# Mutations in a minibinder against a cupin type-1 domain-containing protein

The target is a cupin type-1 domain-containing protein from leotiomyceta.

Target sequence: MVDVKKYRLPPTALVPNSPKPLLYYPAFFKEPDCTPSNVYDVLNSNGWQVRWLTRYGPNQQSHYHSAVHECMVVLSGSAKILFGVADLGGEDSGQEEGGVLLEANAGDVFILPAGLAHKTHDATPPAEVLRLSPGDGHNVSDEEMQAAMGNAQLSGFTMLGAYPRDGSDWDFSVGGDSKGKYDQVWSVPNPENDPVLGKSEGGICGHWH

Starting binder sequence: MSEAERLVRRALREGDYRRAIRIMIADLWGKSSEEEREIFQRQLRYYEKLRRRDPEEFREIAYVFFGYYLEFKR

Modelled complex:
């Protein structure tokens, strides 16, 4: 019933990625259900804590979270997301070779294992970065976040991000930061539930080992 | 221990890092989607360039990929 796409991304010299697959659920949330409040309620009911709601600008550095799994849900607009490769640094440097480039559209769900590099670009419609949730993504109460979801006015390419409630706090890692430590990244425990599919074998519970 | 894993460990001990990587990718191939196979092909091309440019980094990557391979096989 649910369309689930899977991508296992191998490690590179600069980023660990993961033997657990990236899970992509195209158009999982459909109108009228693709709203910040409804998505928040679904993720929260499965033990995933929403930590930010952000409209994206023209540039993002490739990064990953070394100690925690992430769910991103697209609420408005479209973009491209390049998974699995680091920026090479410097103005004239590009990206590592490899990876997978996916289009991201409103309603899409992405589930990223710890270590999986990602970079958003070509955000449409173009906009400046705007944080629609309070705080810096670390010290926001559930009450404040839920209120922010109810009050949000969506524009541009906007996503929310969520993390397992019983997991580690998220970090911001870039290429090279986990050199010699990829084993630790790959050992981050699976969450109890998929953020939208719960205990279904169609989600994390069937696809992550 | 699978036969593929035994051959990989032998290749690594002998310093044959190119062979080790190729055995691992071949073993993973049958369990991989078409999209994942395309990723592995691009990764193989990257590894061949690395082998020529920086043999020490290539050696290090072979051991990193072995860790990944062992986790993947679980």
């Amino acid at each position: 019933m649910v369309d689930v796409k899977k991508y296992r991304l191998p490690p590179t010299a600069l980023v660990p990625n993961s033997p657990k697959p990236l899970l992509y659920y195209p158009a999982f949330f459909k109108e009228p259900d693709c709203t910040p409040s409804n998505v928040y309620d679904v993720l929260n009911s499965n033990g995933w804590q929403v930590r930010w709601l952000t409209r994206y600008g023209p540039n993002q550095q490739s990064h990953y979270h070394s100690a925690v799994h992430e769910c991103m849900v697209v609420l408005s607009g479209s973009a491209k997301i390049l998974f699995g490769v680091a920026d090479l640094g410097g103005e004239d440097s590009g990206q590592e070779e490899g990876g997978v480039l996916l289009e991201a559209n409103a309603g899409d769900v992405f589930i990223l294992p710890a270590g999986l590099a990602h970079k958003t670009h070509d955000a449409t419609p173009p906009a400046e970065v705007l944080r629609l949730s309070p705080g810096d993504g670390h010290n926001v109460s559930d009450e404040e976040m839920q209120a922010a979801m109810g009050n949000a006015q969506l524009s541009g390419f906007t996503m929310l991000g969520a993390y397992p409630r019983d997991g580690s706090d998220w970090d911001f890692s870039v290429g090279g930061d986990s050199k010699g430590k990829y084993d630790q990244v790959w050992s981050v425990p699976n969450p109890e539930n998929d953020p939208v599919l719960g205990k279904s074998e169609g989600g994390i519970c069937g696809h992550w080992h | 221990m699978s036969e593929a894993e035994r051959l990989v460990r032998r290749a690594l001990r002998e310093g044959d890092y190119r062979r080790a990587i190729r055995i691992m990718i071949a073993d993973l191939w049958g369990k991989s989607s078409e999209e994942e196979r395309e990723i592995f092909q691009r990764q193989l091309r990257y590894y061949e360039k690395l082998r020529r440019r920086d043999p020490e980094e290539f050696r290090e990557i072979a051991y990193v990929f072995f860790g990944y391979y062992l986790e993947f096989k679980r």

All structures and binding effects here are computed predictions that would need confirming at the bench.

## Y68V/F72R

With Y68V/F72R applied, predicted binding falls far below that of the starting design. In the binder's fourth helix, Tyr68 nestles among target Leu9, Pro10, Pro11, Ser18, Pro19 and Trp186, while Phe72 lies against target Arg8. The mutant has no reliable bound model. Valine may be too short, and arginine may repel Arg8, but the two effects cannot be separated.

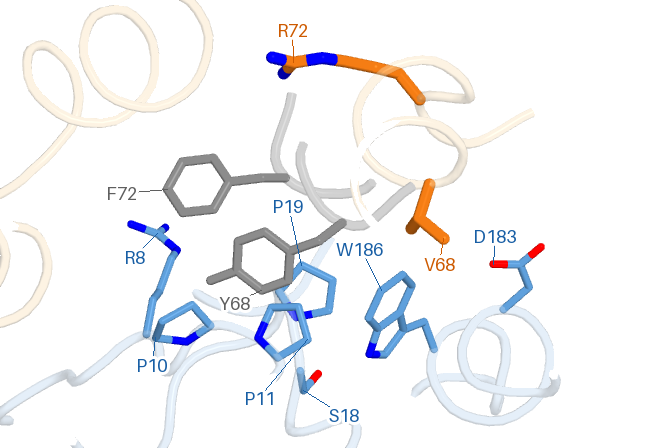
Y68V/F72R laid onto the parent's pose, with old side chains in gray, new ones in orange and target residues, including Arg8, Pro19 and Trp186, in blue. Throughout, dashed lines are the polar contacts of just the one model drawn; the description keeps to bonds found in a majority of the models.

## Y68F/E71P

Mutant Y68F/E71P has greatly diminished predicted binding, and its placement on the target is uncertain. Binder residue 68 loses its hydroxyl, and proline replaces Glu71, which rests on target Pro19 and Trp186. Proline lacks the backbone NH that a helix uses for hydrogen bonding, so I suspect it distorts helix 4, though either mutation could contribute.

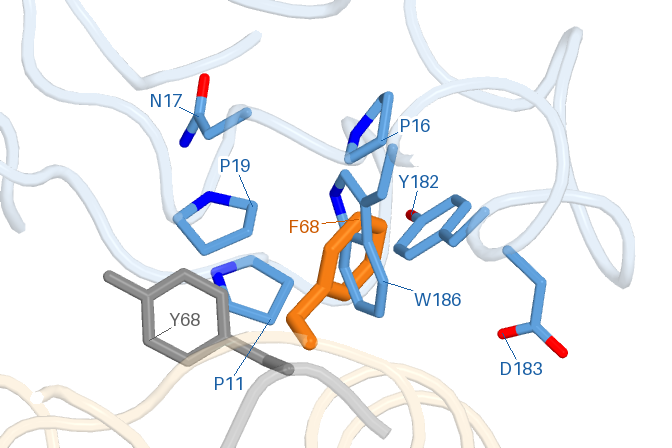
Y68F superimposed on the parent's pose, near target Pro11, Pro19 and Trp186.

## E57L

I'd call E57L neutral for predicted binding. Binder Glu57, early in helix 4, forms a salt bridge with target Lys179, whereas leucine leans on target Ala13. Either the bridge is worth little or the nonpolar contact makes up for it. The parent sequence stays as it is.

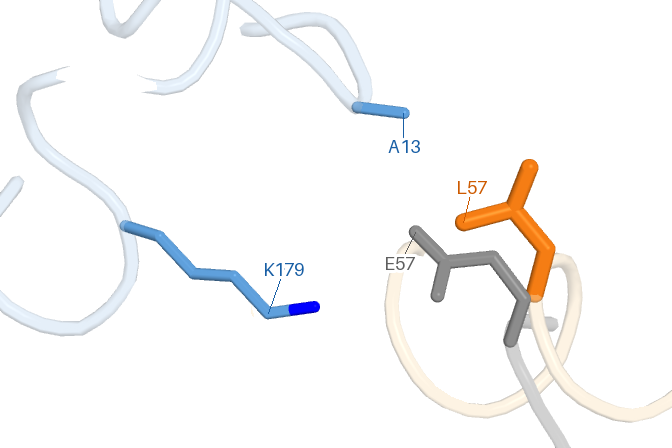
E57L beside target Ala13 and Lys179.

## V64A

In terms of modelled binding, V64A is on par with the parent sequence, and it is not kept. Binder Val64 touches target Pro11 and Tyr182, while alanine reaches only Tyr182. Nearby, binder Phe65 loses target Pro11 and binder Glu57 picks up target Ala13. A little less bulk here seems tolerable.

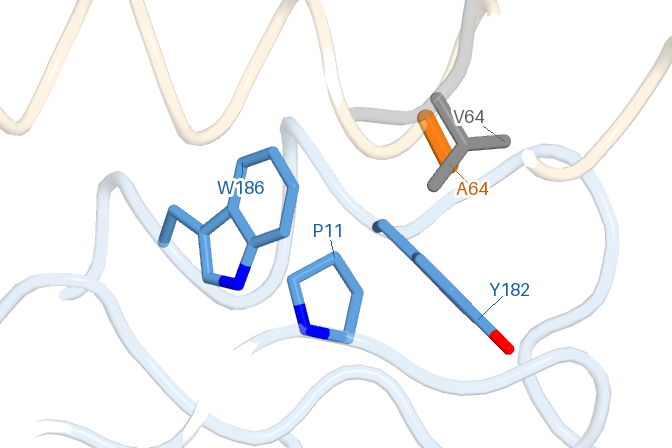
V64A with target Pro11, Tyr182 and Trp186.

## Y47F

With Y47F applied, binding is expected to drop sharply. Tyr47, in the binder's third helix, hydrogen bonds to the backbone of target Pro11. Phenylalanine lacks only the hydroxyl, yet no convincing complex emerges, which suggests that this bond helps fix the helix against the target loop.

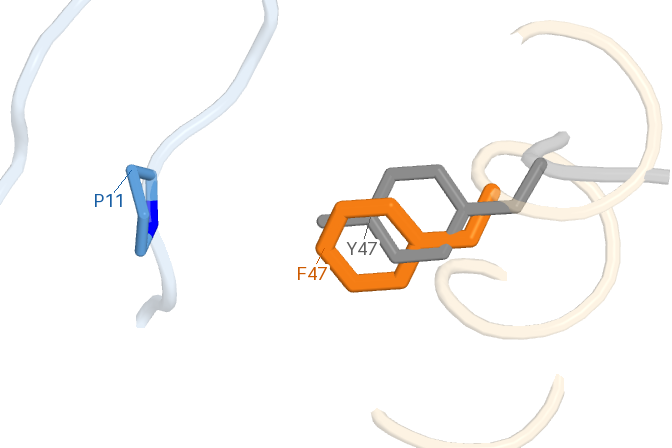
Y47F next to target Pro11.

## E71M

Mutant E71M preserves predicted binding and is not carried forward. Methionine covers target Pro19 and Trp186 as the binder's glutamate does, and binder Tyr46 gains a hydrogen bond to target Glu96. Position 71 apparently has no need for a negative charge.

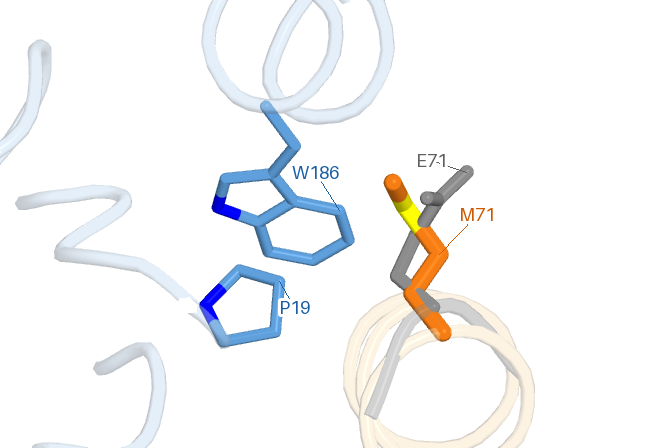
E71M alongside target Pro19 and Trp186.

## Y68L

I'd call Y68L a heavy loss for predicted binding. With binder Tyr68 alone replaced, the mutant cannot be placed with confidence. Leucine is hydrophobic, but its branched side chain probably cannot stand in for a flat ring among target Pro10, Pro11, Pro19 and Trp186, since prolines stack well on aromatic faces.

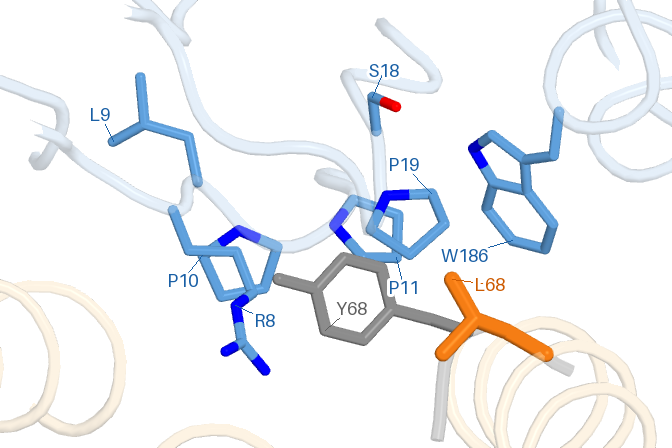
Y68L amid target Leu9, Pro10, Pro11, Ser18, Pro19 and Trp186.

## Y46A/F72E

In computed binding, Y46A/F72E is far superior to the parent sequence, and it takes over that role. Binder Tyr46 in helix 3 only grazes target Ala13 and Glu97, while alanine sits against Glu97. At binder position 72, packing against target Arg8 gives way to a salt bridge with it.

The surroundings shift too. The backbone of binder Leu28 hydrogen bonds to Arg8, and binder Tyr68 to the backbones of target Leu9 and Ser18. Binder Ile39 loses target Pro10, binder Gln43 its bond to target Pro11, and binder Glu60 its bridge to target Lys179. Shedding bulky rings may let the binder seat better, but neither mutation can be credited alone.

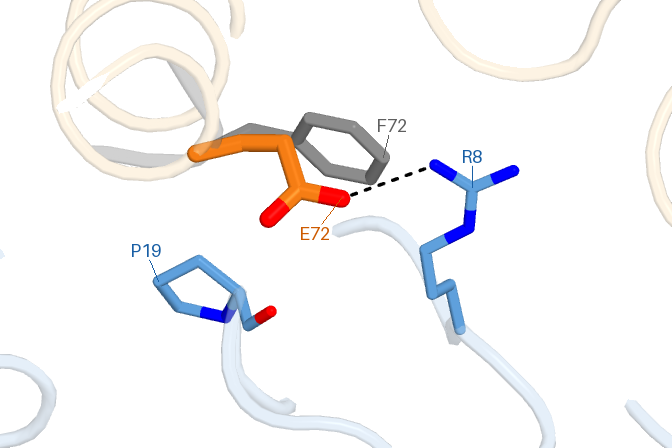
F72E with target Arg8 and Pro19.

## G67R/Y68F

With G67R/Y68F applied, predicted binding is maintained, and the parent sequence stands. Binder residue 67 merely brushes target Trp186, whether glycine or arginine. Binder Phe68 gives up the backbone hydrogen bonds and target Leu9 but retains the rest of tyrosine's packing, while binder Glu72 leaves target Arg8 for Pro19. Unless the new arginine compensates, the ring matters more than the hydroxyl at 68, which strengthens the case against proline in Y68F/E71P.

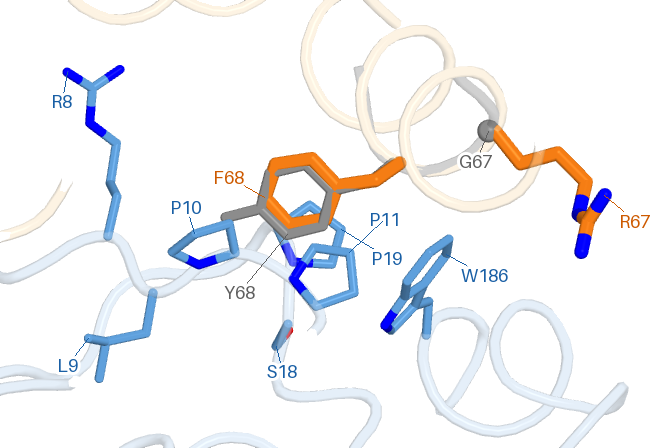
G67R/Y68F near target Leu9, Pro10, Pro11, Pro19 and Trp186.

## E72L

Mutant E72L shows greatly enhanced predicted binding and becomes the parent sequence. Leucine trades the salt bridge with target Arg8 for packing against target Pro19. Binder Ile39 regains target Pro10, while the hydrogen bonds from binder Leu28 to Arg8 and from binder Tyr68 to target Ser18 disappear. I infer that a nonpolar fit against Pro19 is worth more here than engaging Arg8 with either phenylalanine or glutamate.

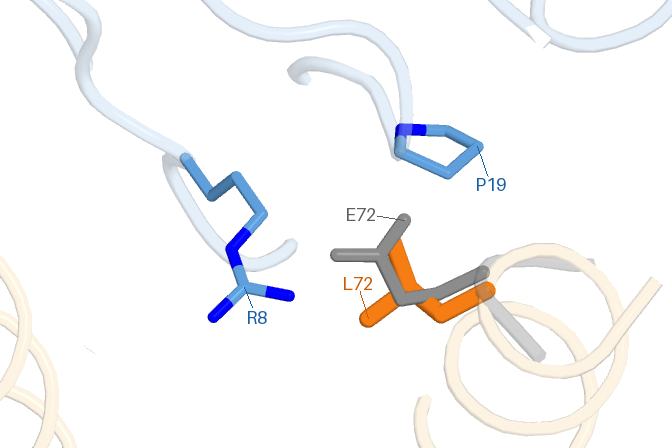
E72L beside target Arg8 and Pro19.

## S32L/G67R

I'd call S32L/G67R a winner for predicted binding, and both mutations are carried forward. Ser32, in a binder loop, hydrogen bonds to target Arg8, which leucine only skims. Binder Arg67 makes glancing contact with target Asp183 as well as Trp186. Arginine favors a helix more than glycine does and could complement the aspartate's charge, but the contacts neither explain the gain nor assign it to one mutation.

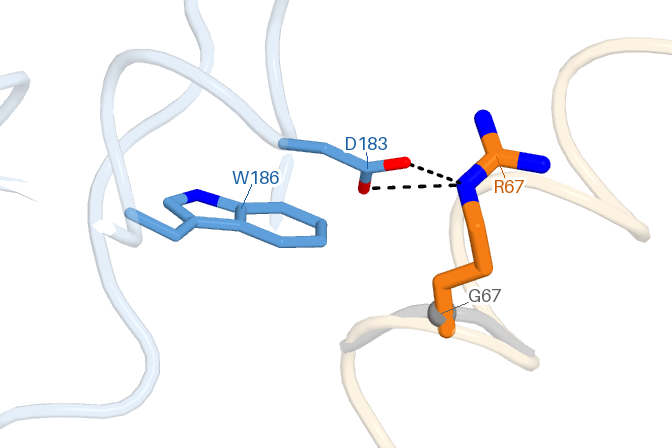
G67R near target Asp183 and Trp186.

## E36W/V64I

For modelled binding, E36W/V64I is far inferior to the parent sequence. Binder Glu36 in helix 3 holds target Arg8 through both a salt bridge and a hydrogen bond to its backbone. Tryptophan keeps only the packing against target Tyr7 and Arg8, and the hydrogen bonds from binder Lys31 to Arg8 and binder Glu35 to Tyr7 also go. Binder Ile64 meets target Pro11, Tyr182 and Trp186 just as valine does, and binder Ile61 gains target Ala13. The lost polar network looks the likelier cause, although isoleucine may add to the damage.

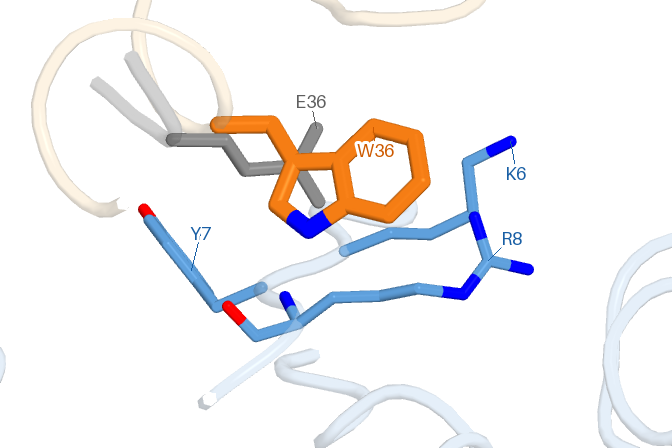
E36W with target Lys6, Tyr7 and Arg8.

## E36W/R45G

With E36W/R45G applied, binding is predicted to be reduced. This time binder Trp36 also lies against target Lys6 and hydrogen bonds to its backbone, and binder Tyr68 recovers its bond to target Ser18. However, the same polar links to target Tyr7 and Arg8 are missing. Binder residue 45 has no lasting target contact in either form, though glycine could loosen helix 3. Both Trp36 mutants point toward keeping glutamate, without isolating the effect.

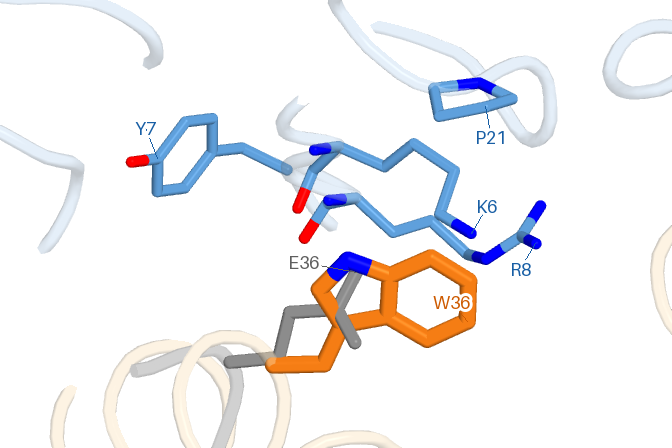
E36W alongside target Lys6, Tyr7, Arg8 and Pro21.

## I39F

Mutant I39F has diminished computed binding. Binder Ile39 in helix 3 fits among target Tyr7, Leu9, Pro10 and Val100, and phenylalanine exchanges the Pro10 contact for target Gly99. Both side chains are hydrophobic, so shape is probably what counts, with the compact isoleucine fitting better.

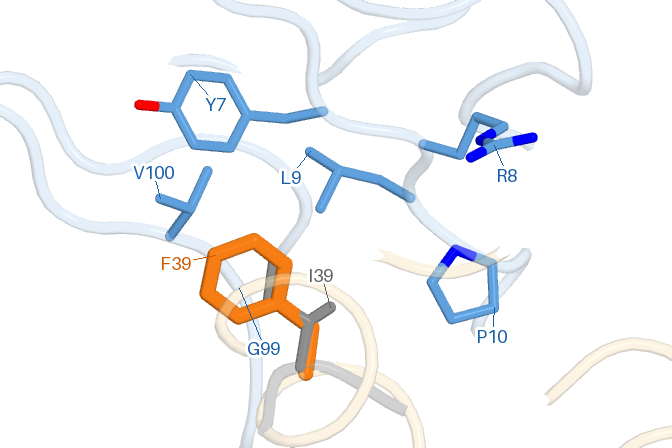
I39F among target Tyr7, Leu9, Pro10, Gly99 and Val100.

## E71R

I'd call E71R a draw for predicted binding, and it is not adopted. Binder Glu71 now touches only target Pro19. Arginine keeps that contact and adds packing against target Trp186, a salt bridge to Asp183 and a hydrogen bond to Ser187. These may only repay the cost of desolvating and ordering a long side chain; as with methionine, the position seems permissive.

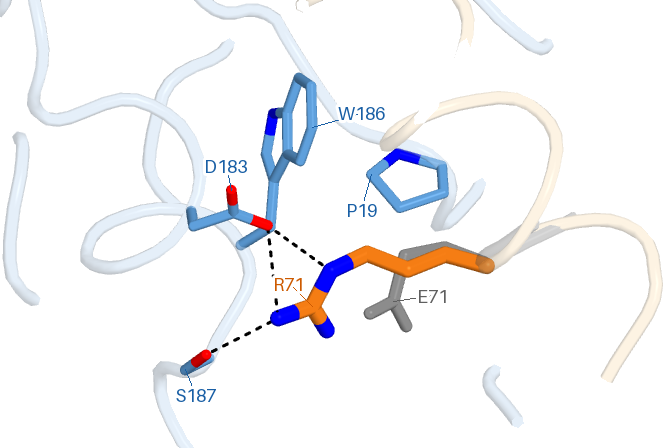
E71R with target Pro19, Asp183, Trp186 and Ser187.

## What this target wants from a binder

The best design carries S32L/Y46A/G67R/F72L relative to the start. It is predicted to bind far better, with a confidently modelled interface.

Final binder sequence: MSEAERLVRRALREGDYRRAIRIMIADLWGKLSEEEREIFQRQLRAYEKLRRRDPEEFREIAYVFFRYYLELKR

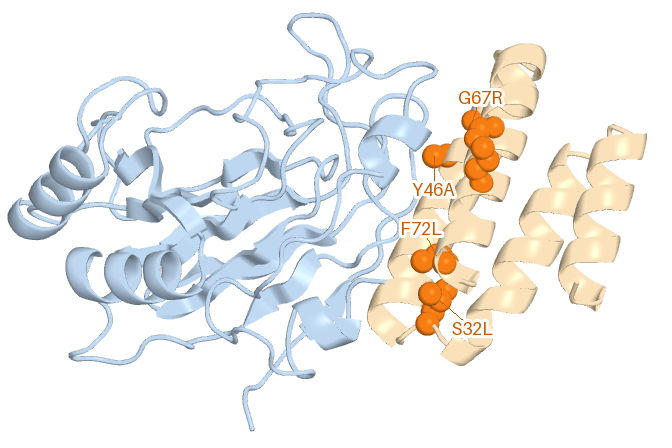
The whole final complex, with the target in pale blue, the binder in pale orange and the S32L/Y46A/G67R/F72L side chains as orange spheres.

The predictions favor helices 3 and 4 fitted closely around the target's proline-rich loop. For packing, they prefer an aromatic ring at binder position 68 among target Pro10, Pro11, Pro19 and Trp186, leucine at 72 against Pro19, and isoleucine at 39 between target Tyr7 and Val100. As polar anchors, they favor the hydroxyl of binder Tyr47 on the Pro11 backbone and, probably, binder Glu36 on target Arg8. Binder Leu32, Ala46 and Arg67 belong to favorable pairs of mutations, with their individual worth unresolved.

Binder positions 57, 64 and 71 tolerate the single substitutions tried, and extra contacts alone do not ensure a predicted gain. The models argue against aliphatic residues at 68 and phenylalanine at 39 or 47, and more tentatively against tryptophan at 36 and proline within helix 4.